Client: The target is a DUF6883 domain-containing protein from Caulobacter: MKLPGGESVQIDPRKLVDYALSPTHPVGKHKARLFASRLGLTQADAPALEAALRIAAASQDATLIKSDAWGQRWQIDFMFQFGALSAMITSGWIVPADGSAVRLTSVFIARDPG

The starting nanobody, numbered sequentially along the chain, is: QVQLQESGGGLVQAGGSLRLSCAASGRTFSLALMGWFRQAPGKEREFVTAIIWSSGKANYADSVKGRFTISRDNAKNTAYLQMNSLKPEDTAVYYCAGIFRDEDQPPLIKFYWGQGTQVTVSS

Computed backbone of the complex, before any changes:
């Protein structure tokens, strides 16, 4: 299945710069450490991660996680190769019931299975 | 494997123009995006511009809007960066960047850097 509306998603750059890739955010720093160690991807590379997320949303298979009166929550997992390093990225998306644009809710380096 | 071949850098006086090229080649791939980052001496790498391959939609860093134009030639898998009204502050190594979907191993998305091209703008 593909993410409904995935060709025109909203990605708030603050979720990347100020959270998932932020080495100083109280919670997000744990995500940022994994992006740096597993991909060599730092805060300065936020535009590269955003571009990858837009490509993933438009093209990769997605899994419906939850559906309720407020909308649908979807997950897209994709392997991302950044230079010489690779890691699995998990991204969360919401498809709002009111028909507003699909938007990124979360992004992080996926844990190894097993 | 995918390779990015860059060309077009050099030395130019302030107010001048240069055109960079970046051609993608290699095994089977689906080109999704091409663009440029740059790195000046003593500074972190920064985004300059990118173009979404399917739509041709481009975006630019604020510092280059109105002066730089990215374009693409689908048939040649090549992006071009026209740099006009160059300033000494534009002096940097310019790195082509590409995002590719692997046709053999979905859901794999690959980001590659080019080798870099020096652009020097003298006053």
């Amino acid at each position: 299945m593909k993410l409904p509306g995935g060709e025109s998603v909203q990605i708030d750059p603050r979720k990347l710069v100020d959270y998932a890739l932020s080495p100083t955010h109280p919670v997000g720093k744990h995500k940022a450490r994994l992006f740096a160690s597993r991909l060599g991807l730092t805060q300065a590379d936020a535009p590269a991660l955003e571009a990858a997320l837009r490509i993933a949303a438009a093209s990769q298979d997605a899994t419906l996680i939850k559906s309720d009166a407020w909308g649908q929550r979807w997950q897209i997992d994709f392997m991302f190769q950044f230079g010489a390093l690779s890691a699995m990225i998990t991204s969360g998306w919401i498809v709002p019931a009111d028909g507003s644009a699909v938007r990124l809710t979360s992004v992080f380096i996926a844990r190894d299975p097993g | 494997q995918v390779q990015l071949q860059e060309s077009g850098g050099g030395l130019v006086q302030a107010g001048g123009s240069l055109r960079l090229s970046c051609a993608a080649s290699g095994r089977t791939f689906s080109l999704a995006l091409m663009g440029w980052f740059r790195q000046a001496p003593g500074k972190e790498r920064e985004f300059v511009t990118a173009i979404i391959w399917s739509s041709g939609k481009a975006n630019y860093a604020d510092s280059v809007k109105g002066r730089f134009t990215i374009s693409r030639d689908n048939a040649k898998n090549t992006a071009y960066l026209q740099m006009n009204s160059l300033k000494p502050e534009d002096t940097a190594v310019y790195y082509c960047a590409g995002i590719f979907r692997d046709e053999d191993q979905p859901p794999l998305i690959k980001f590659y850097w080019g080798q870099g091209t020096q652009v020097t703008v003298s006053s």

Consultant: Every structure and binding verdict here comes from computation, not experiment.

Client: How does the nanobody fare with R101T, P107V, I109W and K110I, all in CDR3?

Consultant: That mutant is predicted to be strongly deleterious. Position 101 leaves target Ile55, and 107 loses its backbone hydrogen bond to target Met79. Ile110 still touches target Gln81 and Trp109 keeps most of the old contacts, but the pose shifts, perhaps to accommodate the bulky indole.

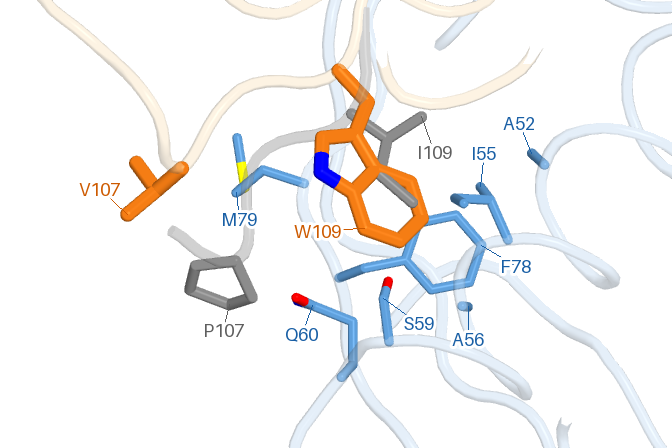
I109W and P107V near target Ile55, Gln60 and Met79, with old side chains gray, new ones orange and target residues blue. Each close-up shows one of several predicted models, with close polar atoms joined by dashes; the description keeps to bonds found in a majority of the models.

Client: What about R101S, L108K, I109P and Y112H?

Consultant: Far inferior by the score, again with a shifted pose. Ile109 nestles against target Ile55, Ala56, Gln60, Phe78 and Phe80; proline loses all that and, lacking an amide hydrogen, the backbone bond to target Met79. Lys108 still touches that methionine, while Ser101 and His112 have no stable partner.

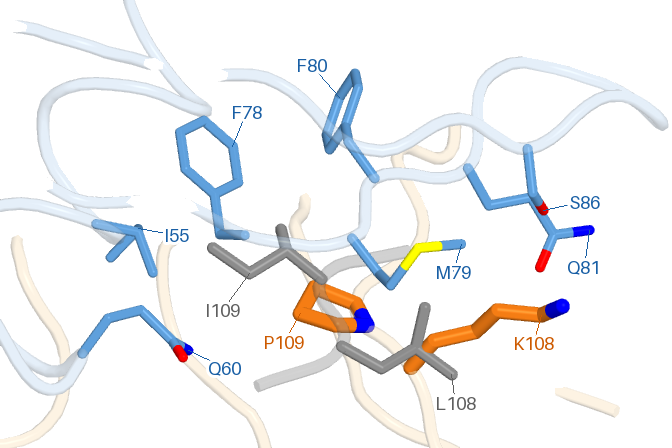
I109P and L108K beside target Phe78, Met79 and Gln81.

Client: Suppose we combine A32K in CDR1 with L108G and F111H.

Consultant: The prediction is strongly deleterious, with no reliable binding arrangement. In the starting design, Ala32 touches target Ile55, Leu108 meets target Met79, and Phe111 lies against target Ala48, Phe80 and Phe82. Adding polarity and removing a side chain plausibly weakens all three hydrophobic contacts.

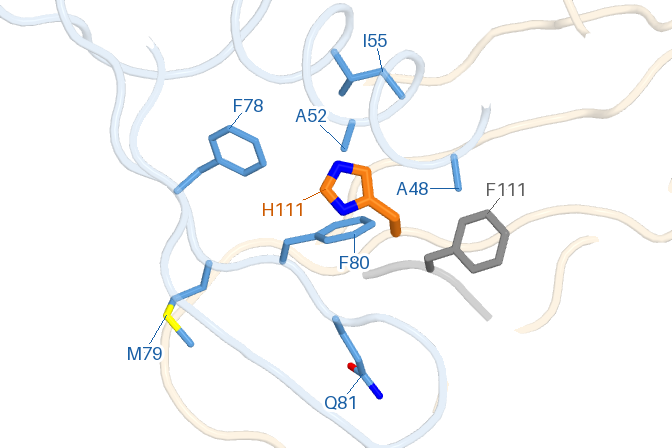
F111H near target Ala48, Phe80 and Gln81.

Client: And R101N with F111S?

Consultant: This pair is also far inferior by the score, and its placement is uncertain. Serine cannot cover the greasy target surface that the Phe111 ring does, although shortening Arg101, which touches target Ile55, may contribute.

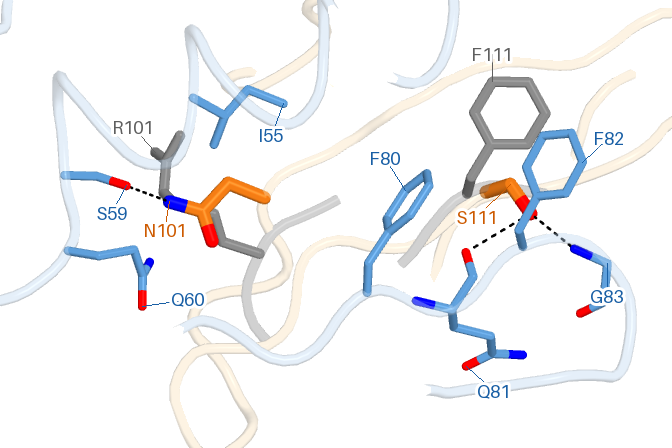
F111S and R101N with target Ile55, Phe80 and Phe82.

Client: What happens with P107N, I109L and K110I?

Consultant: The mutant is predicted to be beneficial and becomes the incumbent. Asn107 keeps proline's backbone bond to target Met79, adds hydrogen bonds to target Gln60 and the Asp77 backbone, and rests against target Phe78. Leu109 gives up target Phe80 but retains the other contacts, and Ile110 replaces lysine against target Gln81. Binder Arg101 and Pro106 also gain hydrogen bonds, to target Ser59 and Gln60 respectively. This polar network may explain the gain, though no change is isolated.

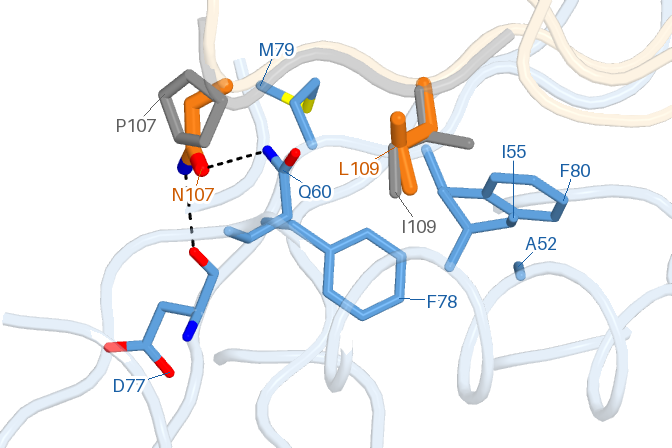
I109L and P107N among target Ile55, Gln60, Asp77 and Phe78.

Client: From there, how about L33A, L108I and I110V?

Consultant: It is inferior by the score. Position 33 trades target Ala51 for Ile55, while 108 and 110 keep their partners, target Met79 and Gln81. However, binder Asn107 loses its bonds to target Gln60 and Asp77, suggesting that even conservative swaps can disturb the loop.

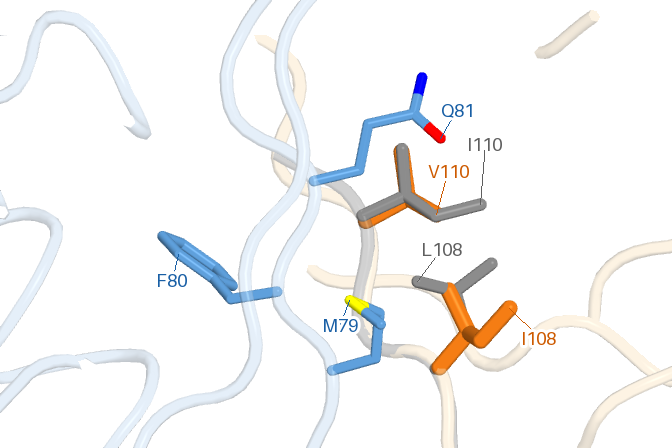
L108I and I110V alongside target Met79, Phe80 and Gln81.

Client: Take I99F, N107F, L108V and L109H instead.

Consultant: Together they are predicted to be strongly deleterious, leaving no dependable pose. Phenylalanine may crowd the spot where Ile99 meets target Ala51 and Ala52, and it cannot make the side-chain hydrogen bonds of Asn107. Val108 offers less reach toward target Met79, and His109 brings polarity to a largely hydrophobic site.

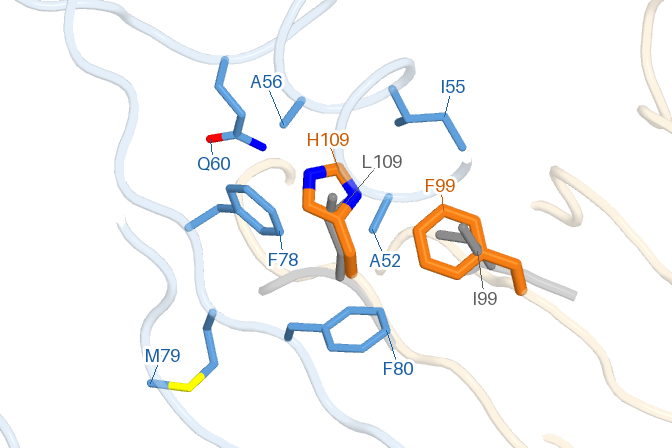
L109H and I99F near target Ala52, Ile55 and Phe78.

Client: What do A32L, I52D, W53R and D102P give?

Consultant: A mutant that is superior by the score, so all four carry forward. Leu32 touches target Ile55 as alanine did, possibly covering more of it. CDR2 position 52 loses its faint contact there, binder Leu33 leaves target Ala51, and neither 53 nor 102 engages the target. The contacts don't clearly explain the gain.

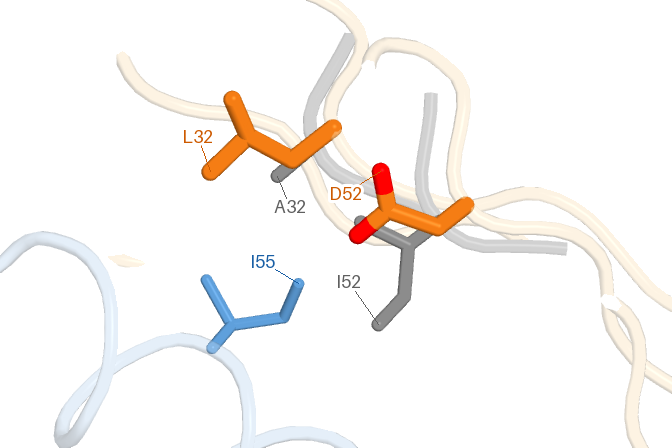
A32L and I52D with target Ile55.

Client: How do M34L, S54K and D104S compare?

Consultant: They are predicted to be neutral, and the incumbent stays. None of these positions holds a steady target contact before or after.

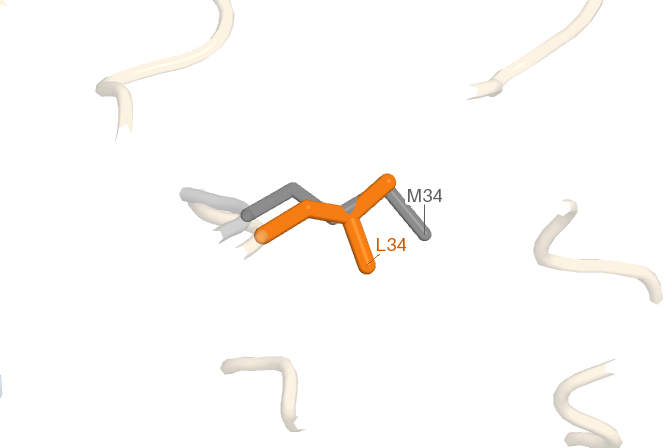
M34L, with no target residue near enough to draw.

Client: And I110S plus F111V?

Consultant: That is far inferior by the score, with no trustworthy complex. Both side chains shrink, so the likely cost is the cover that Ile110 gives target Gln81 and Phe111 gives target Ala48, Phe80 and Phe82.

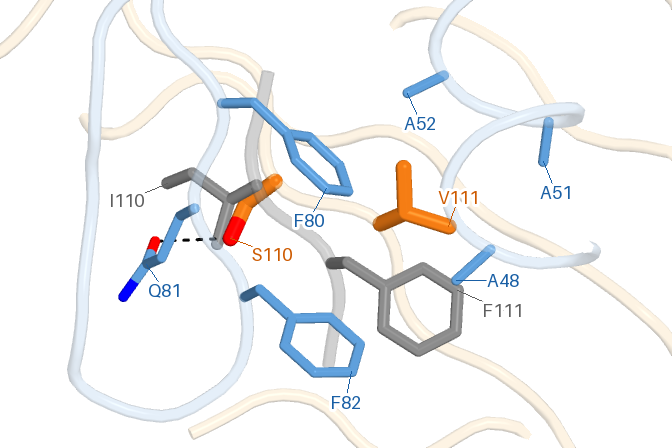
F111V and I110S beside target Ala48, Phe80, Gln81 and Phe82.

Client: What of M34L, A58T, R101Q and N107P?

Consultant: The predicted effect is strongly deleterious. Pro107 keeps target Phe78 and Met79 but cannot donate the hydrogen bond to target Asp77. Gln101 holds target Gln60 yet drops Ser59, and binder Pro106 loses its bond to target Gln60. With 34 and 58 making no contact, the thinner polar network is the probable cause.

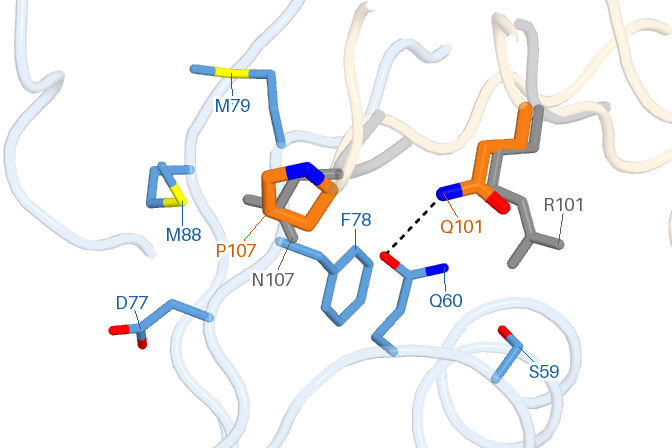
N107P and R101Q near target Ser59, Gln60 and Asp77.

Client: Consider L32M, D52Q, N107Q and L108S.

Consultant: This one is predicted to be neutral and is not kept. Met32 stays on target Ile55, which Gln52 just brushes. Gln107 preserves the bonds to the target Asp77 and Met79 backbones and adds one to Asp61. That may offset the losses: Ser108 only grazes target Met79, and binder Arg101 leaves target Ser59 and approaches the like-charged Lys2.

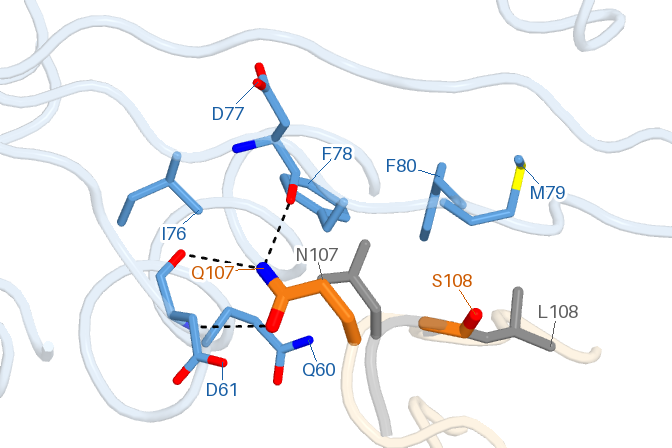
N107Q and L108S with target Gln60, Asp61, Asp77 and Met79.

Client: How does R101Y with N107D and F111Y do?

Consultant: It is far inferior by the score and finds no convincing pose. Tyr101 replaces the arginine that bonds to target Ser59 and Gln60, and Asp107 cannot donate to the target Asp77 backbone as asparagine does. Tyr111 retains an aromatic ring, but its own effect cannot be separated here.

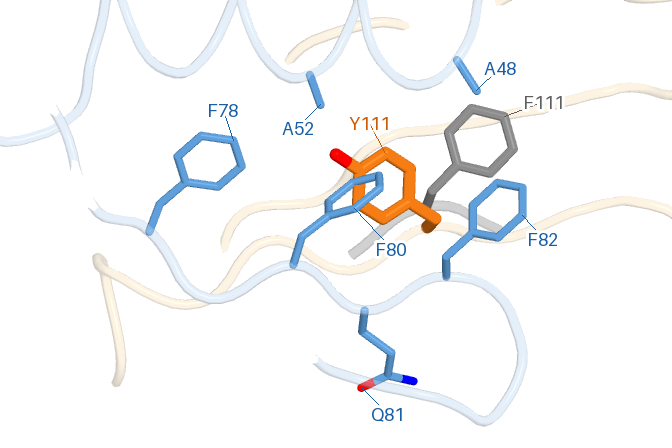
F111Y, laid onto the incumbent's pose, near target Ala48, Phe80 and Phe82.

Client: What about N107G and I110V?

Consultant: The pair is predicted to be deleterious. Gly107 keeps the backbone bond to target Met79 but loses Asp77 and Phe78, and binder Arg101 releases target Gln60. Val110 still meets target Gln81 and binder Leu108 gains target Phe80, evidently without making up the difference.

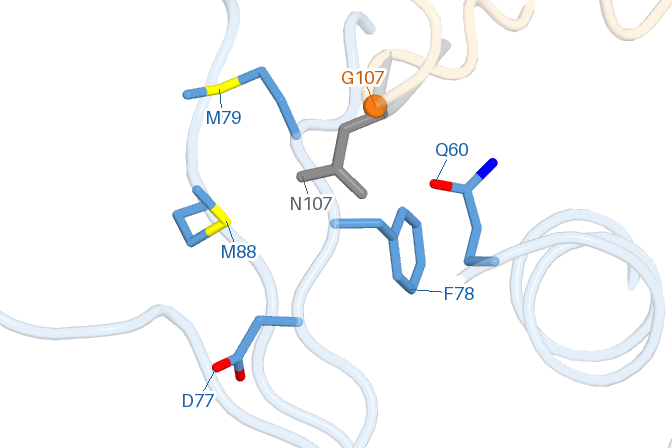
N107G beside target Gln60, Asp77, Phe78 and Met79.

Client: And F29V, M34L, K57S and R101Q?

Consultant: The prediction is neutral, so the incumbent stands. The first three make no steady contact. Gln101 merely skims target Gln60, and binder Asn107 loses target Asp77 and Phe78, so those bonds are not always essential and the contacts don't explain the tie. M34L and R101Q being tolerated here casts suspicion on N107P or A58T in the earlier mutant that shared them.

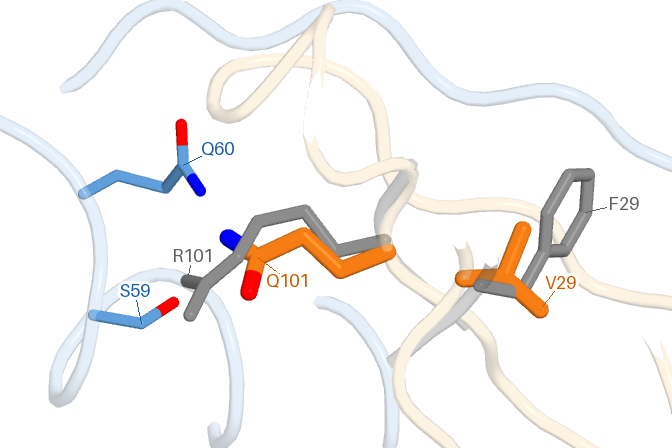
R101Q and F29V, with target Ser59 and Gln60.

Client: What comes of D52T with F111Y?

Consultant: The mutant is superior by the score and takes over as incumbent. Tyr111 keeps the ring contacts with target Ala48, Phe80 and Phe82 and adds a backbone bond to target Gly83, which binder Tyr112 and Trp113 now touch too. Binder Leu33 and Phe37 lose contacts. Since Thr52 has no steady partner, closer seating at target Gly83 is a plausible reason.

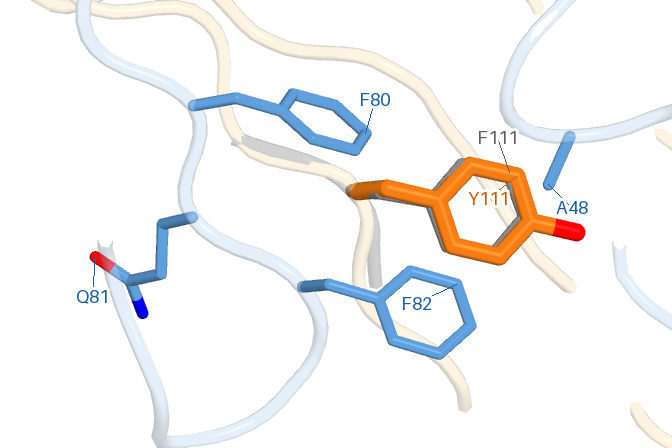
F111Y against target Ala48, Phe80, Gln81 and Phe82.

Client: Suppose we make L109I and Y111R.

Consultant: That is predicted to be strongly deleterious, with no credible placement. Isoleucine at 109 fits the target Ile55 and Phe78 site in the starting design, so the likelier culprit is Arg111, which brings a charge to the hydrophobic patch around target Phe80 and Phe82.

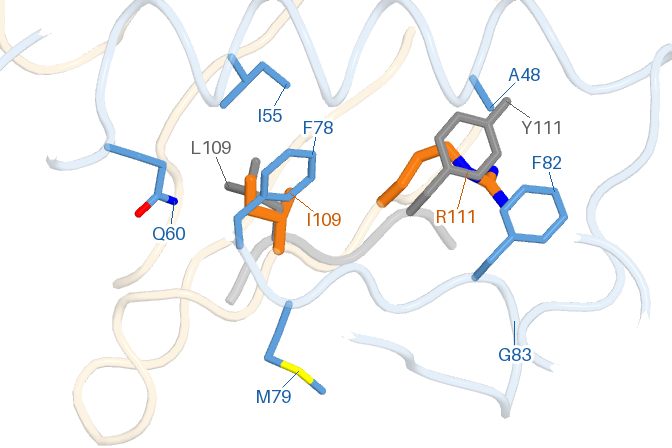
L109I and Y111R among target Ala48, Ile55, Phe78 and Phe82.

Client: How about S30T, M34L, D104S and Y111F?

Consultant: Far inferior by the score. Phe111 keeps the ring contacts but loses the backbone bond to target Gly83, and binder Tyr112 leaves that glycine. Binder Arg101 and Asn107 also drop their bonds to target Gln60 and Asp77 respectively. The other three positions make no contact, and M34L and D104S appear in an earlier neutral mutant, which points toward Y111F without isolating it.

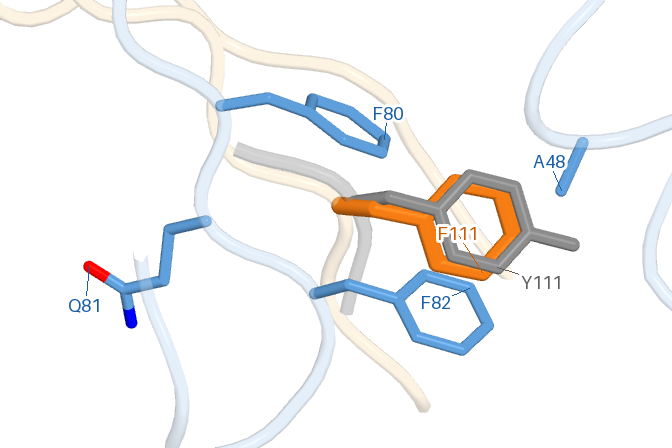
Y111F beside target Ala48, Phe80, Gln81 and Phe82.

Client: Which design is best overall?

Consultant: The one carrying A32L, I52T, W53R, D102P, P107N, I109L, K110I and F111Y. It is far superior to the start by the score, with a confidently predicted interface.

Its sequence is: QVQLQESGGGLVQAGGSLRLSCAASGRTFSLLLMGWFRQAPGKEREFVTAITRSSGKANYADSVKGRFTISRDNAKNTAYLQMNSLKPEDTAVYYCAGIFRPEDQPNLLIYYWGQGTQVTVSS

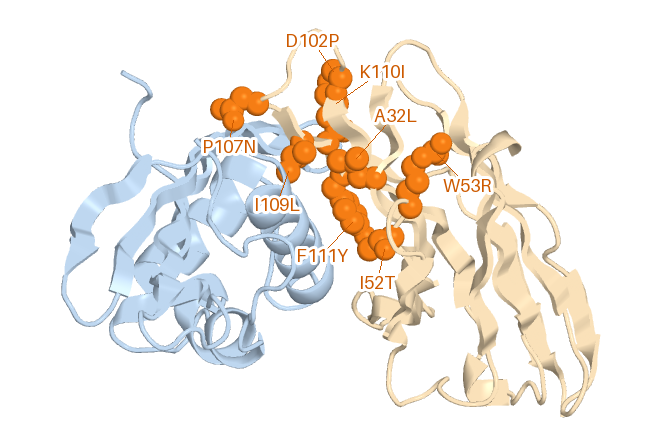
The whole final complex, with the target pale blue, the binder pale orange and side chains that differ from the start as orange spheres.

Client: So what does this target want from a binder?

Consultant: The predictions favor a CDR3 that pairs backbone to backbone with the target strand at Met79 and Gln81, continuing to Gly83. Along it, they favor leucine or isoleucine at 109 against target Ile55, Ala56 and Phe78, and an aromatic ring at 111, preferably tyrosine, over target Ala48, Phe80 and Phe82. An amide at 107, asparagine or glutamine, can reach the target Asp77 backbone. Arg101 bonds to target Ser59 and Gln60, though glutamine can be tolerated.

Hydrophobic binder residues at 32 and 99 cover the target helix around Ile55, Leu108 and Ile110 lie along the strand, and framework Arg45 forms a salt bridge with target Asp45. Although the evidence comes from combined changes, the predictions argue against small or charged residues at 111, proline, histidine or tryptophan at 109, and giving up the amide at 107.